# Reading a minibinder interface, one variant at a time

An arginine stands out on one of the target's loops, offering a positive charge and several hydrogen-bond donors. It belongs to a carboxypeptidase regulatory-like domain-containing protein from Planctomycetia, and the partner designed for it is a 91-residue minibinder. All structures and outcomes here come from model predictions, not from experiments.

Target sequence: MLRHVAVASLLLSAVGCGSDVPFEYLRVQGRLTYEDGSVIPASGIRLQFVPVDAQPVDGAYPRPASADVDAQGNFKNVTSYKYGDGLIPGKHKVAIFYANDKDGKLLVPKEFTHAGTTSLVVDTADAPFEMKVPKP

Starting binder sequence: QIFDRAYDEPYFRSERLWQLYIEFDEIVNDAAQKFNIPYLQEEEYKEKATPEYKQEFQQRLQEIEQEVEQETEQEQEEFRELKEIALEIVF

A model of the two together, with the target as the first chain:
Amino acid sequence: MLRHVAVASLLLSAVGCGSDVPFEYLRVQGRLTYEDGSVIPASGIRLQFVPVDAQPVDGAYPRPASADVDAQGNFKNVTSYKYGDGLIPGKHKVAIFYANDKDGKLLVPKEFTHAGTTSLVVDTADAPFEMKVPKP
Amino acid sequence: QIFDRAYDEPYFRSERLWQLYIEFDEIVNDAAQKFNIPYLQEEEYKEKATPEYKQEFQQRLQEIEQEVEQETEQEQEEFRELKEIALEIVF
Repeated sequence: MLRHVAVASLLLSAVGCGSDVPFEYLRVQGRLTYEDGSVIPASGIRLQFVPVDAQPVDGAYPRPASADVDAQGNFKNVTSYKYGDGLIPGKHKVAIFYANDKDGKLLVPKEFTHAGTTSLVVDTADAPFEMKVPKP
Repeated sequence: QIFDRAYDEPYFRSERLWQLYIEFDEIVNDAAQKFNIPYLQEEEYKEKATPEYKQEFQQRLQEIEQEVEQETEQEQEEFRELKEIALEIVF
């Protein structure tokens, strides 16, 4: 069993049994639409959630979270580490991945496709999220 | 996301590795957009990514590698590990 993070730690250690991750996760969900409430007509949209002011907890940085958006624009299994565990408390930038039509045309403004350029921010205190983006 | 299964630790130990992980997801998304590749499962990339997609992916990894050369030796080693995983998934 590999103890070090330096790499593909392929084995889970039984040492430290009962030891949890240093983060408290809040289960959250929401919906993504255009500003007029219409569904973004893409399949396979995936959201990336990146903490805005991530402070390490005991030297640890939380994983970016993700969620899959369904055909009605809903997402409910926001995952940081274990499926559906949610987000650390606070504000998160939201990047939108794979929002393309079948011809490859981007269906959201390009700035929303990177955590470094997105203006889409959610706060766990405001869940369930209602996220709206302009048409491109 | 393409790297979620390749990195199964509950957190990152350095801010730089955390940033690199985010950037890898963005590179995959940018390349998929540019080459009109829909969301694929990891094992599908080897078969369905065009040669042009693979070339773009490789070039962007090289660009990030050049930026990382200005960081600490530990950060350079961490990037090389992530790069190896990314290449395994795509190629």

That arginine is the target's Arg63, flanked by Tyr61, Pro62 and Pro64. The binder's N-terminal loop runs along this stretch. Its first helix then continues toward the target's Phe97, Tyr98 and His114.

Each variant is built on, and compared with, the baseline: the best design so far, initially the starting binder. Changes are always made in the binder.

## 1. Positions 33 and 39

With histidine in place of Gln33 and isoleucine in place of Tyr39, the predicted interface is likely worse than the baseline's. Gln33, on the first helix, rests against the target's Leu106, while Tyr39, in the following loop, lies against the target's Tyr98. The variant cannot be placed reliably, so its contacts are unknown. Either change could disturb this packing, and the baseline stays.

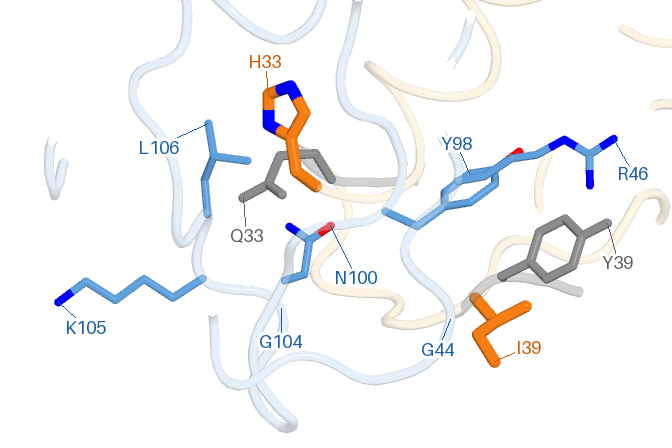
Histidine at 33 and isoleucine at 39 near the target's Tyr98 and Leu106, with old side chains gray, new ones orange and target residues blue. In every panel, a dashed line is a polar contact in that particular model; the description keeps to bonds found in a majority of the models.

## 2. Positions 15 and 36

This variant has lysine in place of Glu15 and glycine in place of Asn36, and the predicted verdict is roughly neutral for binding. Helix position 15 meets the target's Tyr61 with either side chain. Loop residue Asn36 contacts the target's Asp103 and hydrogen-bonds to the backbone of Gly104, whereas glycine only grazes that loop. The binder shifts, which may offset the loss. Neither change is kept.

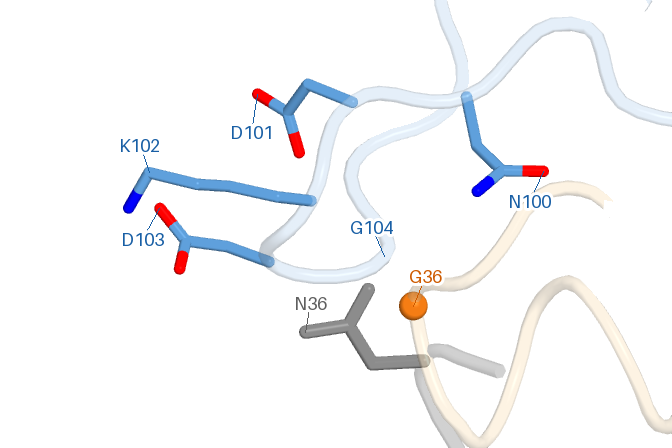
Glycine in place of Asn36, beside the target's Lys102, Asp103 and Gly104.

## 3. Positions 11 and 26

Tryptophan in place of Tyr11, together with arginine in place of Glu26, probably impairs predicted binding severely. Loop residue Tyr11 nestles against the target's Pro22, Phe23 and Ala60. Helix residue Glu26 contacts the target's Phe97 and His114 and hydrogen-bonds to the backbone of Ala115. No dependable arrangement emerges for the variant. A larger ring may crowd the first site, or arginine may fail as a hydrogen-bond partner at the second. Both changes are dropped.

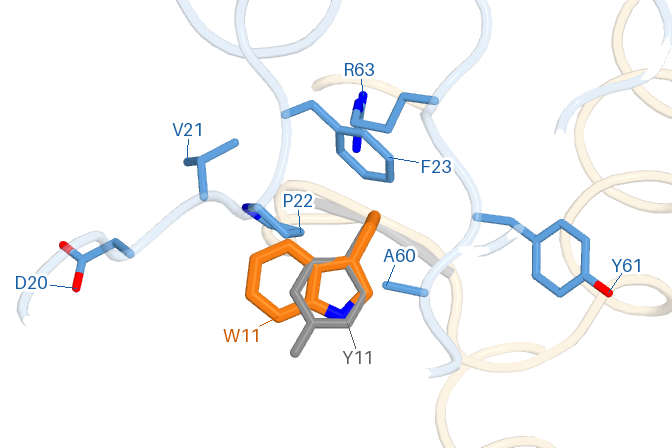
Tryptophan in place of Tyr11, near the target's Pro22, Phe23 and Ala60.

## 4. Position 39

With histidine in place of Tyr39, the modelled interface is likely about as good as the baseline's. Tyrosine leans on the target's Tyr98, while histidine contacts Gly44 and hydrogen-bonds to the backbone of Ser43. The smaller polar ring seems to trade one interaction for another, and Tyr39 stays.

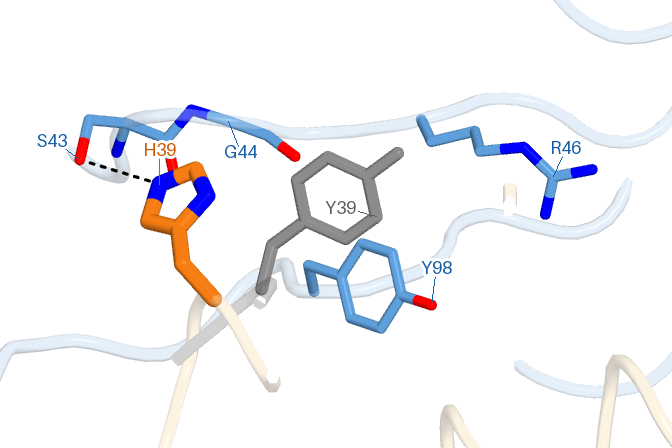
Histidine in place of Tyr39, with the target's Ser43, Gly44 and Tyr98.

## 5. Position 8

Here the change is threonine in place of Asp8, and it is predicted to be about neutral for binding. Both residues merely brush the target's Arg63 and Tyr81 from the binder's N-terminal loop. Although an arginine is nearby, the negative charge apparently contributes little in this design. Asp8 remains.

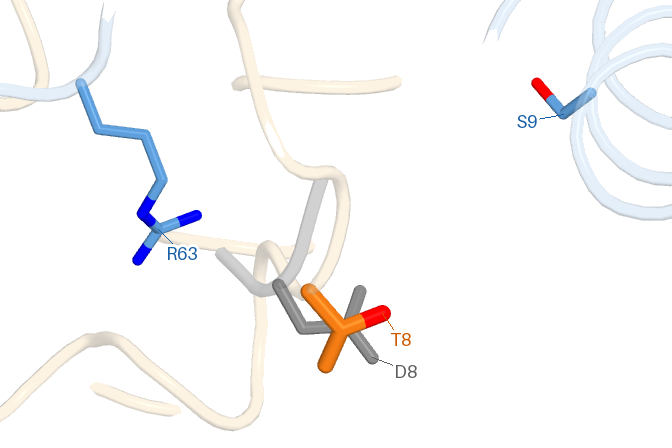
Threonine in place of Asp8, near the target's Arg63.

## 6. Position 29

Isoleucine in place of Asn29 probably weakens predicted binding. From the first helix, Asn29 rests on the target's Phe97 and hydrogen-bonds to the backbones of Tyr98 and Thr113. The variant's placement is too uncertain to read, but isoleucine's side chain cannot form hydrogen bonds. Leaving those backbone groups without a partner plausibly costs more than extra hydrophobic surface repays. Asn29 stays.

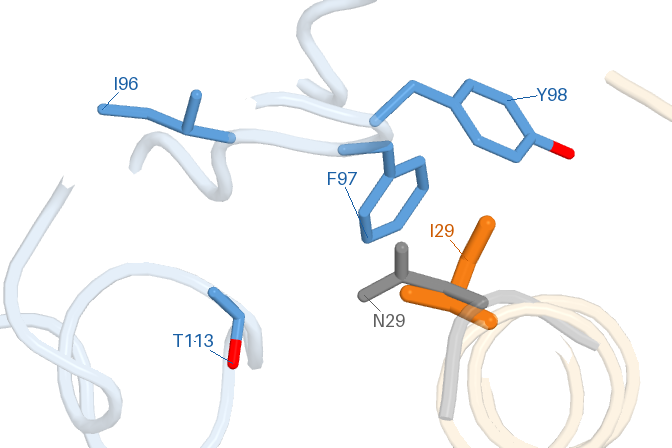
Isoleucine in place of Asn29, by the target's Phe97, Tyr98 and Thr113.

## 7. Position 26

With methionine in place of Glu26, the computed interface is likely poorer than the baseline's, and again the binder has no trustworthy position. Methionine could in principle cover the target's Phe97 and His114, but it is a poor substitute for a carboxylate bonding to the backbone of Ala115. Arginine is not a side-chain acceptor either, so a need for one would also fit variant 3. Glu26 is retained.

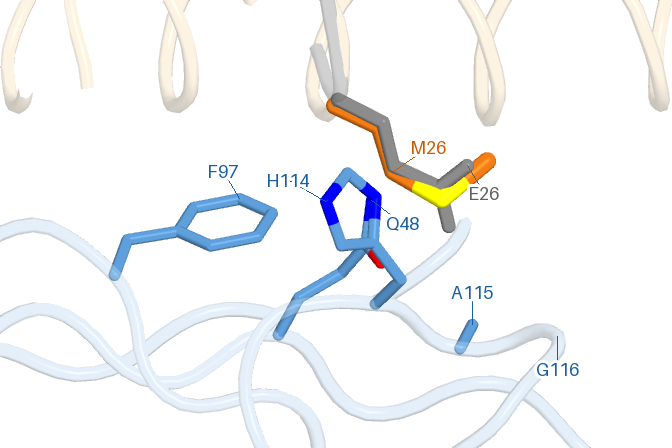
Methionine in place of Glu26, near the target's Phe97, His114 and Ala115.

## 8. Positions 1 and 9

This variant carries methionine in place of Gln1 and serine in place of Glu9, and the predicted verdict is strongly stabilizing for binding. Gln1 contacts the target's Arg46 and Phe97 and hydrogen-bonds to Tyr98. Methionine gives up that bond but spreads across Arg46, Gln48, Ser66 and Phe97, all on strands. Its flexible, nonpolar chain may suit this surface well.

Loop position 9 bonds to the target's Arg63 through its backbone, so serine preserves the link. Elsewhere, the binder's Tyr39 gains contact with Arg46, and its Asp4 loses a salt bridge to Arg63. The credit cannot be divided between the changes, and both enter the baseline.

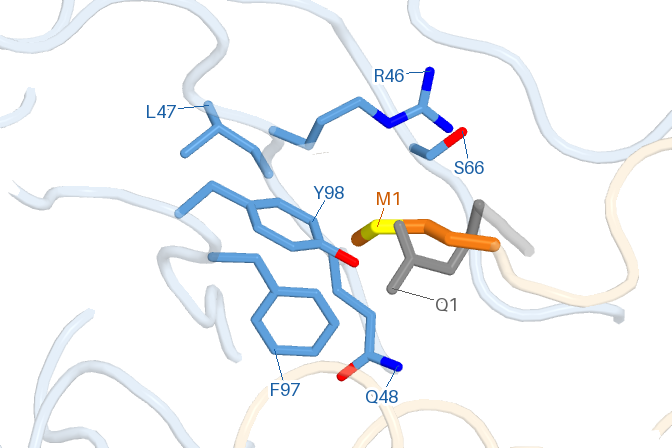
Methionine in place of Gln1, among the target's Arg46, Gln48, Ser66 and Phe97.

## 9. Position 32

Asparagine in place of Ala32 probably improves predicted binding. Both residues sit on the first helix against the target's Tyr98, and no new hydrogen bond appears. The larger amide side chain may simply cover more of the ring. Asn32 is carried forward.

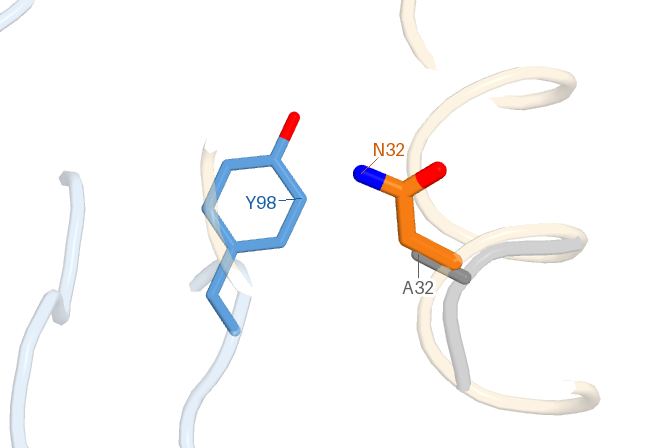
Asparagine in place of Ala32, next to the target's Tyr98.

## 10. Position 15

With lysine in place of Glu15, now alone, the predicted interface is likely on a par with the baseline's. Each side chain lies against the target's Tyr61. Since reversing the charge matters so little, the hydrocarbon stem they share probably supplies the contact. Glu15 stays.

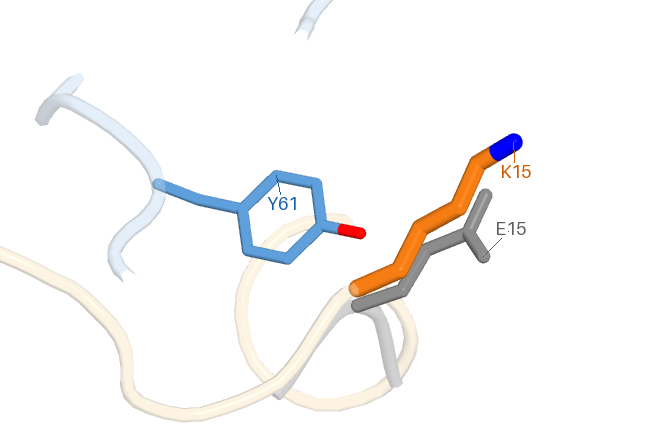
Lysine in place of Glu15, beside the target's Tyr61.

## 11. Positions 25 and 72

The changes are glutamate in place of Asp25 and proline in place of Thr72, and together they are predicted to be strongly destabilizing for binding. Helix residue Asp25 hydrogen-bonds to the target's Gln48, whereas the longer glutamate rests on Phe97. Loop position 72 has no lasting target contact either way, though proline could strain the binder's backbone.

The binder's Phe12 also loses the target's Pro64. A restored salt bridge from binder Asp4 to Arg63, and a backbone bond from binder Asp8 to Tyr81, do not compensate. Neither change can be singled out, and neither is kept.

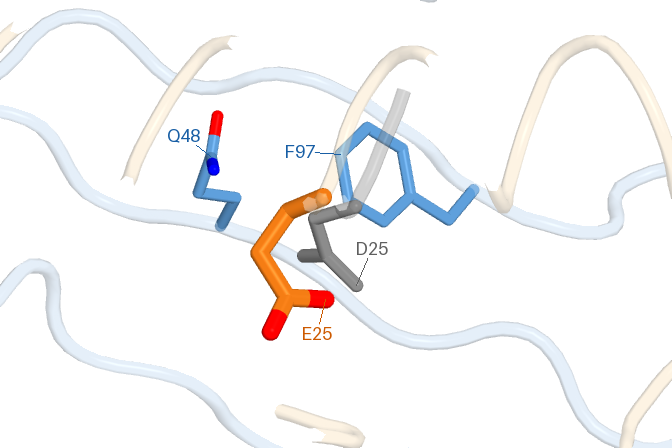
Glutamate in place of Asp25, near the target's Gln48 and Phe97.

## 12. Positions 1 and 11

Glutamine in place of Met1, combined with aspartate in place of Tyr11, probably weakens predicted binding a great deal. Met1 covers the target's Gln48, Ser66 and Phe97, and Tyr11 its Phe23 and Ala60. Neither replacement holds a steady contact, and the binder docks differently. Losing two packing residues may unseat the N-terminal loop, although their separate shares are unknown. The baseline stands.

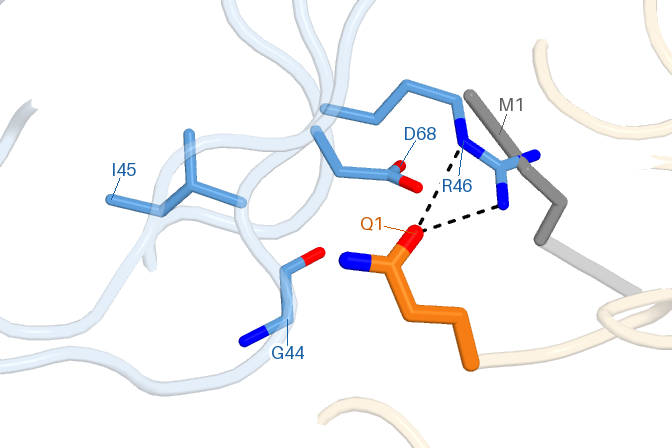
Glutamine in place of Met1 near the target's Gly44, Arg46 and Asp68, with the old binder laid onto the new pose.

## 13. Position 24

With leucine in place of Phe24, the modelled interface is likely worse than the baseline's. Neither residue at this helix position consistently touches the target, yet the binder's Phe12 loses contact with the target's Pro64. The effect seems indirect, perhaps through looser packing within the binder. Phe24 remains.

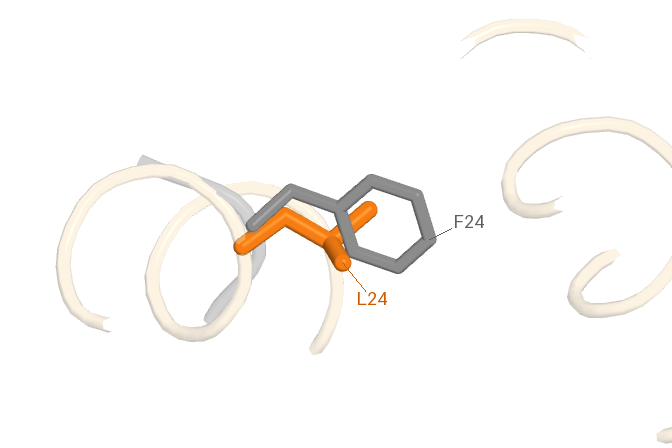
Leucine in place of Phe24, with no target residue close enough to draw.

## 14. Positions 18 and 58

This variant has glutamine in place of Trp18 and leucine in place of Gln58, and the predicted verdict is stabilizing for binding. At position 18, on the first helix, glutamine keeps tryptophan's contact with the target's Tyr61 and its hydrogen bond to the backbone of Pro62, but loses Val50. An amide can evidently supply that bond with less bulk.

Position 58, on the third helix, makes no sustained target contact, and the binder's Asp25 loses its bond to Gln48. The contacts therefore do not explain the gain. Both changes join the baseline.

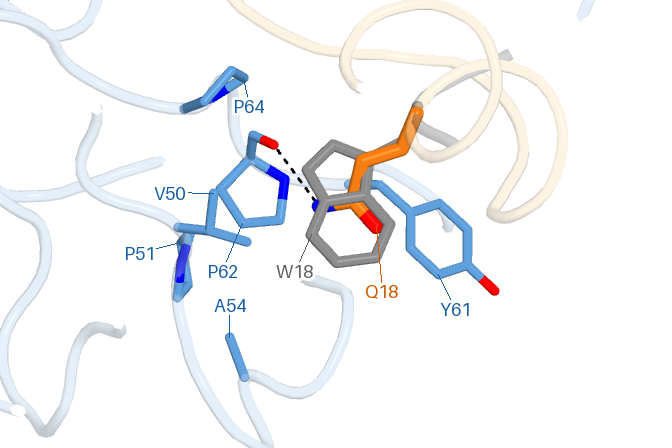
Glutamine in place of Trp18, with the target's Val50, Tyr61 and Pro62.

## 15. Position 37

Valine in place of Ile37 probably impairs predicted binding sharply. Loop residue Ile37 only skims the target's Tyr98, and the shorter valine has no persistent contact. The binder's Asp8 also loses a hydrogen bond to the target's Tyr81. These small differences hardly account for so large a drop, so isoleucine may support the binder's own shape. It stays.

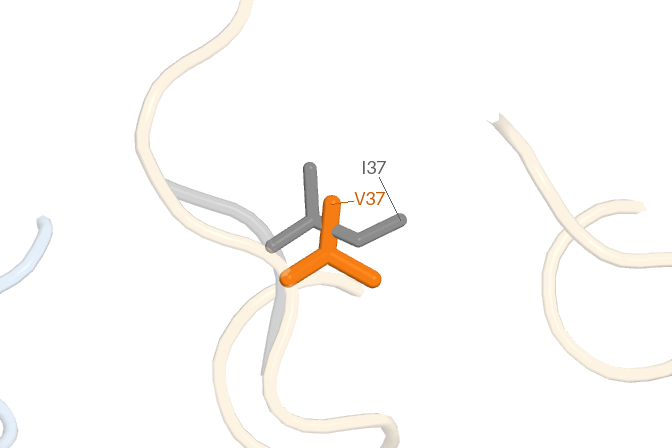
Valine in place of Ile37, with no target residue near enough to show.

## 16. Position 32

With serine in place of Asn32, the predicted interface is likely worse than the baseline's. Serine still touches the target's Tyr98 but, like alanine, may be too short to cover it well. The binder's Met1 loses the target's Phe97, and its Asp8 loses the bond to Tyr81. New polar links, from binder Asp4 to Ser66 and from binder Asp25 to Arg46 and Gln48, do not make up the difference. Asn32 is kept.

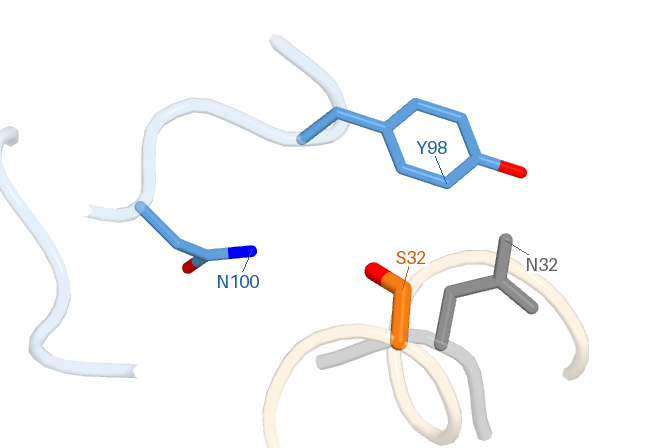
Serine in place of Asn32, near the target's Tyr98 and Asn100.

## The resulting design

The best design is variant 14, which differs from the start by Met1, Ser9, Gln18, Asn32 and Leu58. Its interface is modelled with confidence, and its predicted binding is far better than the starting binder's.

Final binder sequence: MIFDRAYDSPYFRSERLQQLYIEFDEIVNDANQKFNIPYLQEEEYKEKATPEYKQEFLQRLQEIEQEVEQETEQEQEEFRELKEIALEIVF

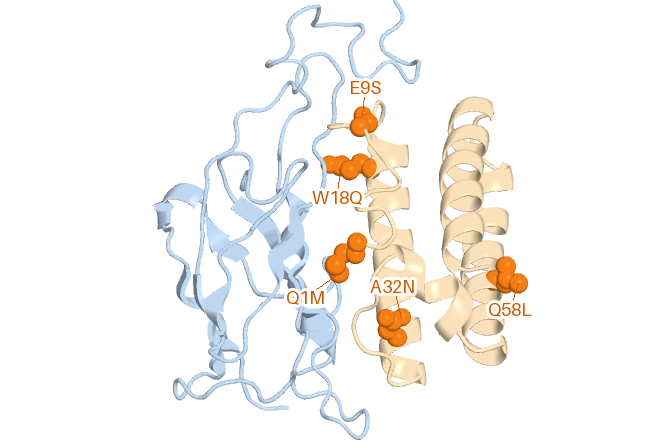
The whole final complex, with the target pale blue, the binder pale orange and side chains that differ from the start as orange spheres.

## What this target wants from a binder

The predictions favor an N-terminal loop that follows the target's Tyr61 to Pro64. The backbones of binder Tyr7 and Ser9 bond to Arg63, and that of Phe12 to Tyr61. Around these bonds, the favored design packs Pro10 and Tyr11 against the target's Val21 to Phe23, and Met1 against Arg46, Ser66 and Phe97. Binder Asp4 forms a salt bridge with Arg46. The evidence for Met1 and Tyr11 comes only from paired changes.

Along the first helix, the predictions favor polar side chains that both pack and hydrogen-bond to target backbone: Gln18 to Pro62, Glu26 to Ala115, and Asn29 to Tyr98 and Thr113. Binder Tyr21 and Ile22 cover the target's Pro64, and Asp30 bonds to His114. At position 32, asparagine fares better against the target's Tyr98 than the smaller alanine or serine.

Position 15 accepts either charge, and threonine at 8 and histidine at 39 are tolerated in the starting design. The predictions argue against hydrophobic replacements at 26 and 29, and against shrinking Phe24 or Ile37, even though those two make little or no contact with the target.